Modelled minibinder changes against the PII nitrogen regulatory protein of Mariprofundus

Target, nitrogen regulatory protein PII from Mariprofundus (possibly one domain of it): MKYKKVMAIIISEKLEEVEKALNAMHVSGLSVTQVRGYGEYHNFYRHDMTCRHARIEIFCQTSEANAIARCIMDAAHTGMSGDGIVGILPVEQFYHIRTRSEPCVDSAD
Starting binder, a 64-residue minibinder: PSELAQAILEFFYEILATPGQEREHLAMSRRQAAGFIKDPELFSPAGIAELREIYRRLDERIAQ

In silico complex, binder last:
């Protein structure tokens, strides 16, 4: 397959550091989803609502996937239990909705 | 089980549910599962039992 999805769960406190490192690599297609409820953003119910981790998803070319995964691991690393996980999954097809372009649909059909 | 531990288990289940993975990436996931099995601070004994089953299923996929 021509494309991969790099996905990760990282400590939320490392999110800015990871985003900065990925931006320095000129990574596109970054999606970030906070894991948990909204309370951490408002801070008025923080005693039982936290966004301790963030889920990252990046659609990239197959040739980039290993380097992106390593970048995330290095930037998010603390060495303590709870640092999270990184995985790489195949993507059958990938489209940009705004441009309606196929950045790399090299179908054998 | 902690929310992180549950999220990690669900992450592994998404990996196992996705066809067409390269052996190299399945092997990386298998290594990660082995590492979590050794982390009693994060996973309860029941969670470690799930991770051992996840490891076994990843091992089967790599052998395919």
């Amino acid at each position: 397959m021509k494309y991969k999805k790099v996905m990760a769960i990282i400590i939320s406190e490392k999110l800015e550091e990871v985003e900065k490192a990925l931006n320095a690599m000129h990574v596109s297609g970054l999606s970030v989803t906070q894991v948990r409820g909204y309370g951490e953003y408002h801070n008025f119910y923080r005693h039982d609502m936290t966004c301790r981790h963030a889920r990252i998803e990046i659609f990239c070319q197959t040739s980039e996937a290993n380097a992106i995964a390593r970048c995330i691991m290095d930037a998010a690393h603390t060495g303590m239990s709870g640092d999270g996980i990184v995985g790489i999954l195949p993507v059958e097809q990938f489209y940009h909705i705004r441009t309606r372009s196929e950045p790399c649909v090299d179908s054998a059909d | 089980p902690s929310e992180l531990a549950q999220a990690i288990l669900e992450f592994f289940y998404e990996i196992l549910a996705t066809p067409g993975q390269e052996r190299e990436h399945l092997a990386m996931s298998r290594r990660q599962a082995a590492g979590f099995i050794k982390d009693p601070e994060l996973f309860s004994p029941a969670g470690i039992a799930e991770l051992r089953e996840i490891y076994r299923r990843l091992d089967e996929r790599i052998a395919q």

The site on the target is mostly two strand segments, K4 to I9 and I85 to P90. Around them lie H53, R55 and E57 on strands, N66 on a helix, and the loop residues S81, G82 and G84. It is largely nonpolar, with charged residues at K4, K5, R55 and E57. The starting binder covers it with two helices and the loop between them. In helix 1, F11 lies against M7, A8, I9, I85, V86 and G87 of the target, I8 and F12 against I85, and E14 forms salt bridges with K5 and R55. In helix 2, H25 and E24 hydrogen-bond to N66, and Q32 and F36 meet I85.

Every structure and outcome here was computed; no binding measurement supports any of them. Each trial changed the template, the best design so far, and a mutation was carried forward only if the model ranked the result above that template.

Trial 1. The mutation was L4P, near the start of helix 1, and it was predicted to weaken the interaction. L4 had rested against the target's H53 and G82. The model could not place P4 against the target with any confidence. Proline is shorter than leucine and restricts the backbone, which probably cost this nonpolar contact. The template stayed as it was.

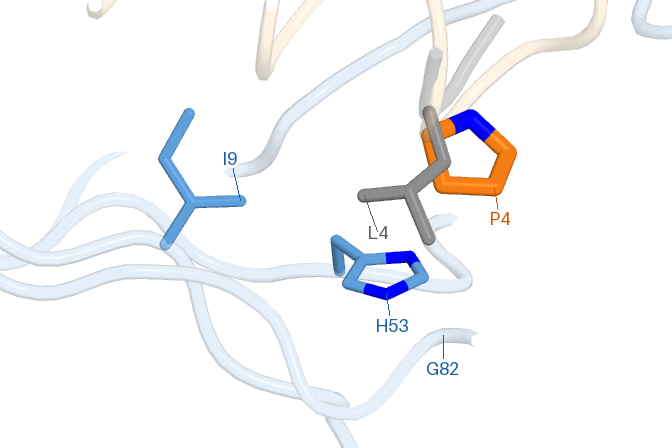
L4P, with the old side chain in gray, the new one in orange and the target's I9, H53 and G82 in blue. In every panel, a dashed line is a polar contact in that particular model; the discussion ignores those that don't recur across predictions.

Trial 2. Two mutations were made together: E24L in helix 2 and D39Q in the loop after it. The pair was predicted to be damaging. Before the change, E24 hydrogen-bonded to the target's N66 and D39 to its S81; afterwards neither new side chain had a reliable position. Leucine cannot hydrogen-bond through its side chain, and glutamine lacks aspartate's charge, so both changes may have contributed. This trial cannot say how much each one did. Neither was kept.

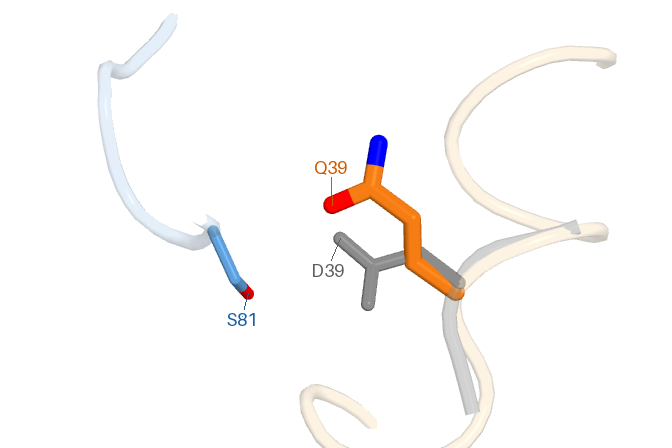
D39Q, one of the two mutations in this trial, beside the target's S81.

Trial 3. H25I, in helix 2, was predicted to destabilize the complex by a large margin. H25 had done two jobs, hydrogen-bonding to the target's N66 and lying against I88. No dependable placement emerged for I25. Isoleucine offers a nonpolar surface but no side-chain hydrogen bond, so the loss of the polar half of the contact is a likely reason. The template was unchanged.

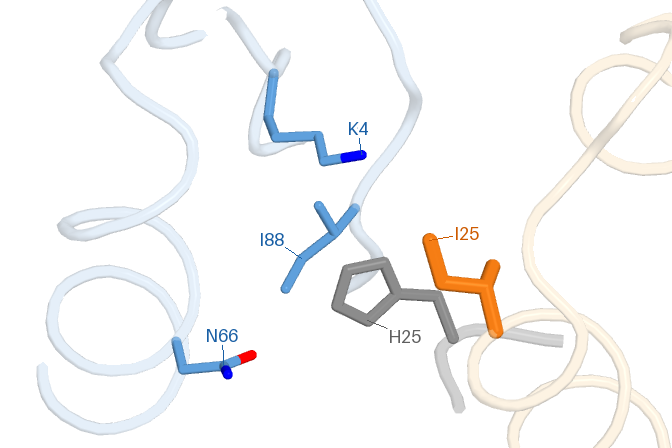
H25I, shown with the target's K4, N66 and I88.

Trial 4. H25M tested the same position with a longer, flexible side chain, and affinity was again expected to fall, though by less than the large loss seen with isoleucine. M25 kept the contact with the target's I88 but not the hydrogen bond to N66. E24 lost its own bond to N66 as well, while F11 gave up A8 and T18 gave up L89. Nonpolar contact alone apparently does not replace what histidine does here. H25 remained in the template.

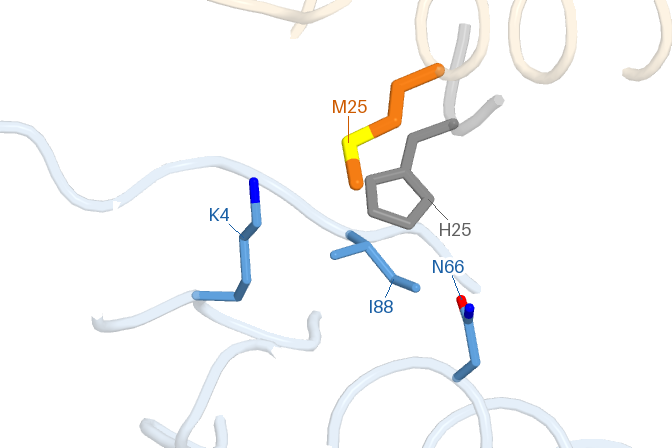
H25M, shown with the target's K4, N66 and I88.

Trial 5. Q32I, further along helix 2, brought a large predicted loss. The side chain of Q32 had hydrogen-bonded to the backbone of the target's V86 while also touching I85. I32 had no trustworthy pose at the interface. Isoleucine cannot make that hydrogen bond, which probably matters beside a strand whose backbone is open to polar contact. Q32 was retained.

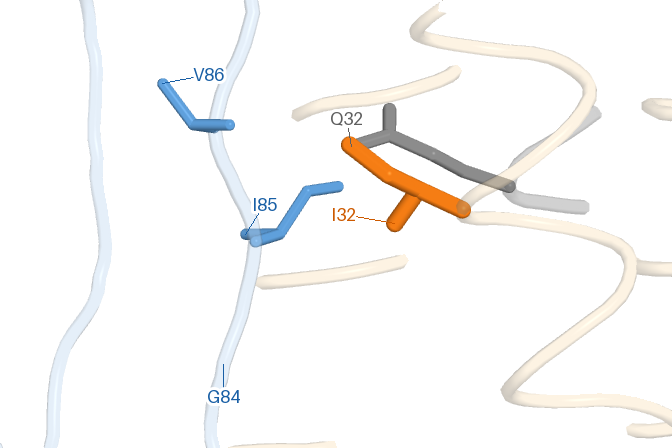
Q32I, shown with the target's G84, I85 and V86.

Trial 6. A7L, in helix 1, was predicted to be advantageous. A7 had come only loosely near the target's I9, whereas L7 reached V35 and lay against it. The larger nonpolar side chain probably gains by covering a nonpolar neighbor that alanine was too small to reach. A7L was carried forward, and the template now had L7.

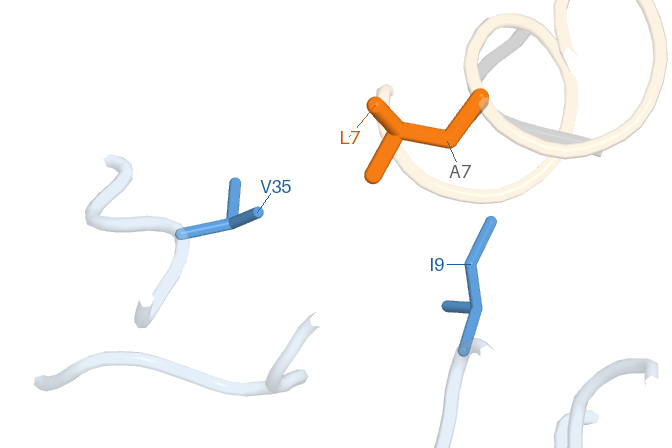
A7L, shown with the target's I9 and V35.

Trial 7. E3L, at the start of helix 1, made the modelled interaction weaker. In the current template E3 had only loose contact with the target's V35, R36 and G37. L3 settled against V35, yet F11 lost its contact with A8. Leucine also removes a negative charge from the neighborhood of the positively charged R36, which may be part of the cost. The mutation was dropped, leaving E3 and L7 in place.

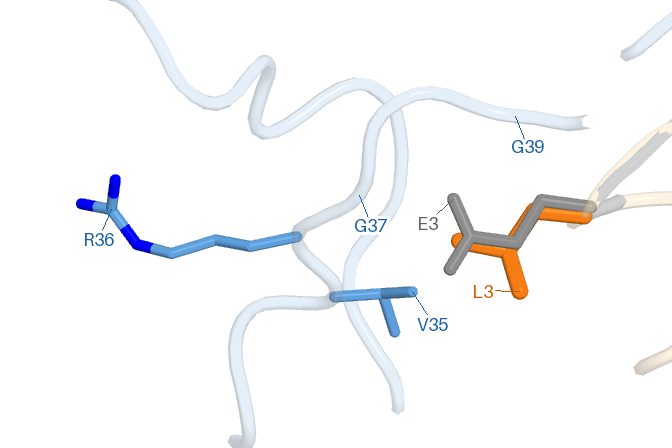
E3L, shown with the target's V35, R36, G37 and G39.

Trial 8. F36I, toward the end of helix 2, was expected to reduce affinity severely. F36 had pressed against the target's I85, but I36 held no lasting contact with the target, and the hydrogen bond from D39 to S81 disappeared too. Isoleucine is nonpolar but smaller than phenylalanine and not aromatic, so it probably fills the space beside I85 less well. F36 stayed.

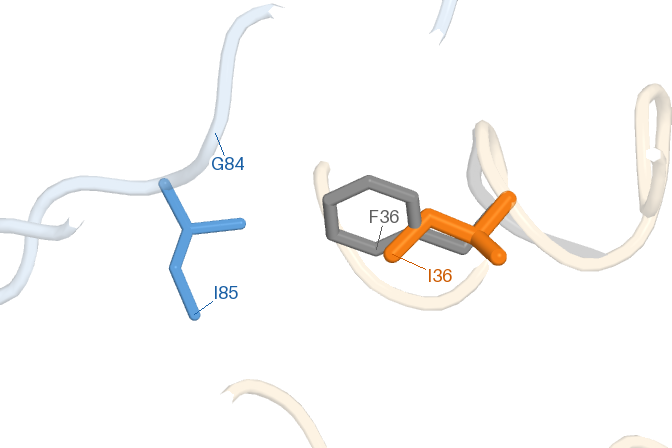
F36I, shown with the target's G84 and I85.

Trial 9. M28L, in the middle of helix 2, was predicted to be harmful. M28 had lain against the target's G87 and I88; L28 kept only a loose contact, with V86. Both side chains are nonpolar, so polarity does not explain the loss. Leucine's shorter, branched shape may simply reach this surface less well. The template kept M28.

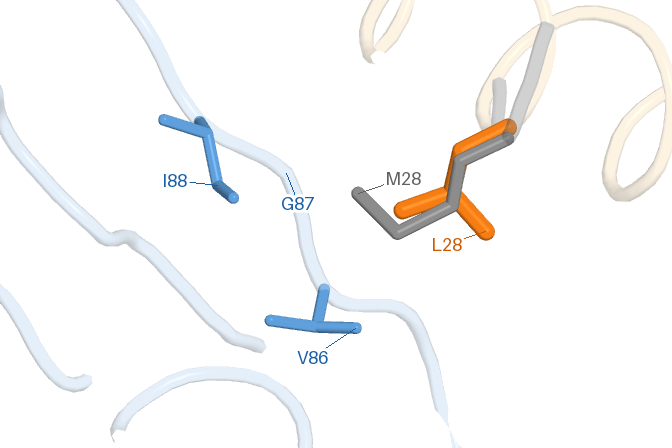
M28L, shown with the target's V86, G87 and I88.

Trial 10. F11Y, at the center of helix 1's contact surface, produced a large predicted loss. F11 touched more target residues than any other binder side chain: M7, A8, I9, I85, V86 and G87. Y11 could not be positioned with confidence. Tyrosine is still aromatic, but it adds a polar hydroxyl, which probably sits poorly in such nonpolar surroundings. F11 was restored.

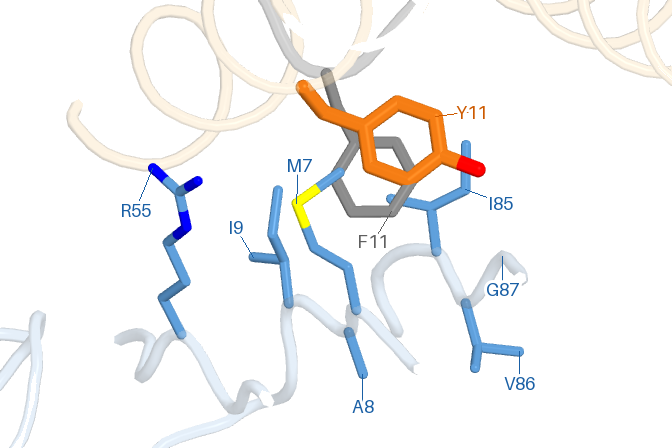
F11Y, shown with the target's M7, A8, I9, R55, I85, V86 and G87.

Trial 11. Two mutations came together, E3A at the start of helix 1 and S29M in helix 2, and the pair was predicted to stabilize the complex. A3 gave up E3's loose contact with the target's V35, R36 and G37. M29, replacing a serine that had no steady contact, lay against I85, while Q32 lost its contact with that residue. The new nonpolar contact at I85 offers a plausible reason for the gain, but the two mutations were not tested apart. Both entered the template, alongside L7.

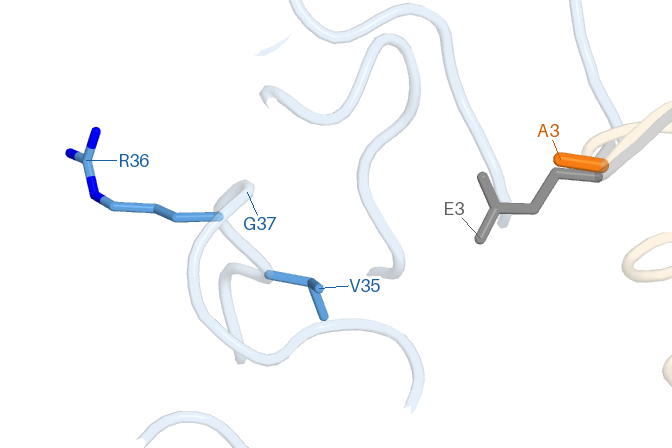
E3A, one of the two mutations in this trial, beside the target's V35, R36 and G37.

Trial 12. E24Y, near the start of helix 2, was predicted to be strongly damaging. E24's hydrogen bond to the target's N66 gave way to a glancing contact. Nearby, M28 lost G87, and M29 exchanged I85 for G87. Tyrosine is bulkier than glutamate and uncharged, so it may have disturbed its neighbors as well as costing the polar contact. E24 was kept.

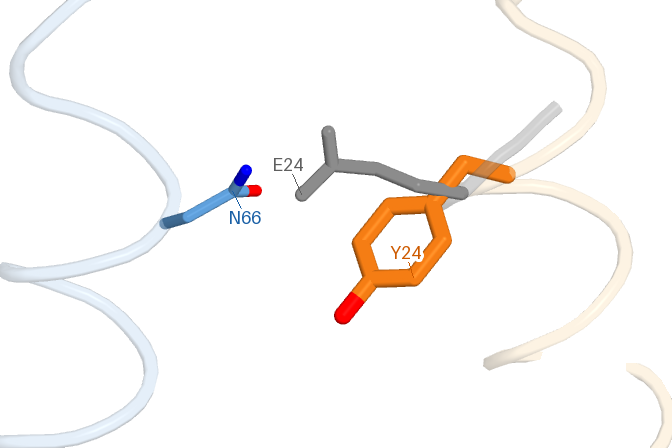
E24Y, shown with the target's N66.

Trial 13. Q32F, in helix 2, was expected to reduce affinity greatly, as isoleucine had at this position. In the current template, Q32's remaining contact was its side-chain hydrogen bond to the backbone of the target's V86. F32 had no reliable pose. Like isoleucine, phenylalanine cannot supply that bond, and its extra size brought no predicted compensation. The template again kept Q32.

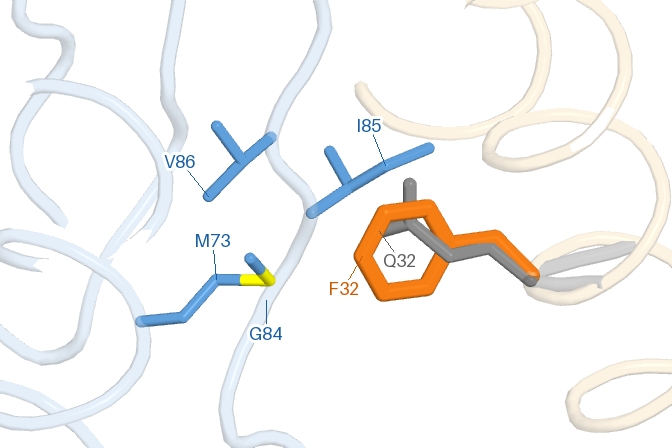
Q32F, with the variant laid onto the earlier design's pose, near the target's M73, G84, I85 and V86.

Trial 14. M28Q, in helix 2, made the modelled interaction much weaker. The template's M28 rested on the target's G87 and I88, and Q28 found no dependable place there. Glutamine is close to methionine in length but polar, so it is probably a poor match for I88. M28 was retained.

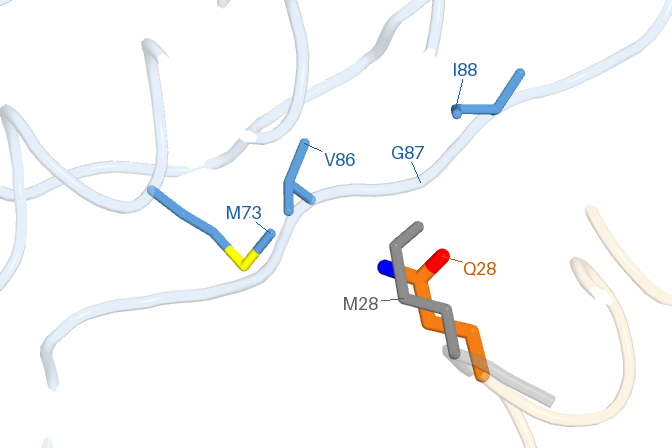
M28Q, shown with the target's M73, V86, G87 and I88.

Trial 15. Q21Y, in the loop between the helices, was predicted to destabilize the complex heavily. Y21 still touched the target's L89 and P90, just as Q21 had. The losses were elsewhere: F11 left A8, and E14 lost both its contact with M7 and its salt bridge with R55. Tyrosine's bulk may have shifted helix 1, though the contacts at position 21 itself do not explain the result. Q21 stayed.

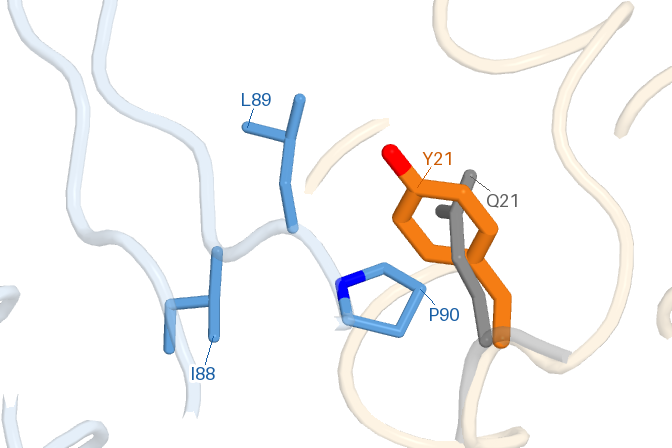
Q21Y, shown with the target's I88, L89 and P90.

Trial 16. Q21M, at the same loop position, gave a predicted gain. M21 held the contacts with the target's L89 and P90 and added I88. A flexible, nonpolar side chain probably suits these three residues better than polar glutamine, without tyrosine's rigid ring. Q21M was carried forward.

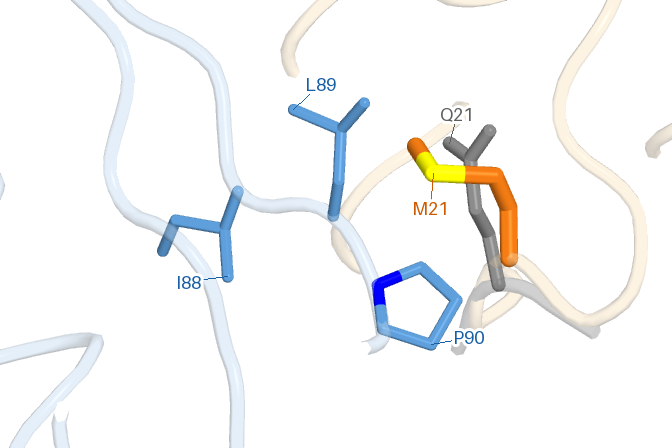
Q21M, shown with the target's I88, L89 and P90.

The overall best design is therefore the starting binder with A7L, E3A, S29M and Q21M, and its predicted improvement over the start is large.

Final design: PSALAQLILEFFYEILATPGMEREHLAMMRRQAAGFIKDPELFSPAGIAELREIYRRLDERIAQ

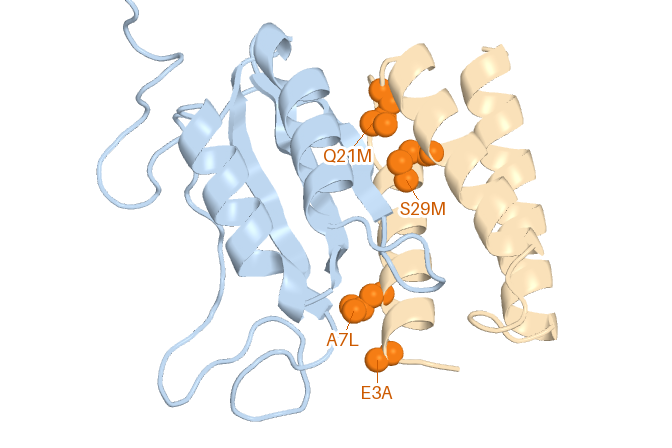
The whole final complex, with the target in pale blue, the binder in pale orange and the side chains that differ from the start as orange spheres.

For this target, the predictions favor a nonpolar core flanked by a few specific polar contacts. Position 11 carries the widest contact and favors phenylalanine; even tyrosine's added hydroxyl was costly. Position 36 also favors phenylalanine, against I85, and position 4 favors leucine over proline. Methionine was preferred at 28 over both leucine and glutamine, although M28's contacts are absent from the final model, so its role there is less clear. At position 21, methionine suits the I88 to P90 stretch, while tyrosine does not.

The polar positions need equal care. Position 32 favors glutamine, whose side chain bonds to the backbone of V86; nonpolar replacements lost heavily. Position 25 favors histidine, which serves both N66 and I88. Glutamate was preferred to tyrosine at 24, even though its bond to N66 is not among the final contacts. D39 bonds to S81 in the final model, but its only replacement was tested alongside another mutation. E14 and E22 form salt bridges with K5, R55 and K4, and neither was varied.

Some gains remain only partly explained. Leucine was favored at 7, yet its contact with V35 does not appear in the final model, and leucine at 3 touched V35 without benefit. Alanine at 3 and methionine at 29 were favored only as a pair. What to avoid, on these predictions, is trading a hydrogen-bonding side chain for a merely greasy one, putting polar groups into the nonpolar core, and judging a mutation by its own contacts alone.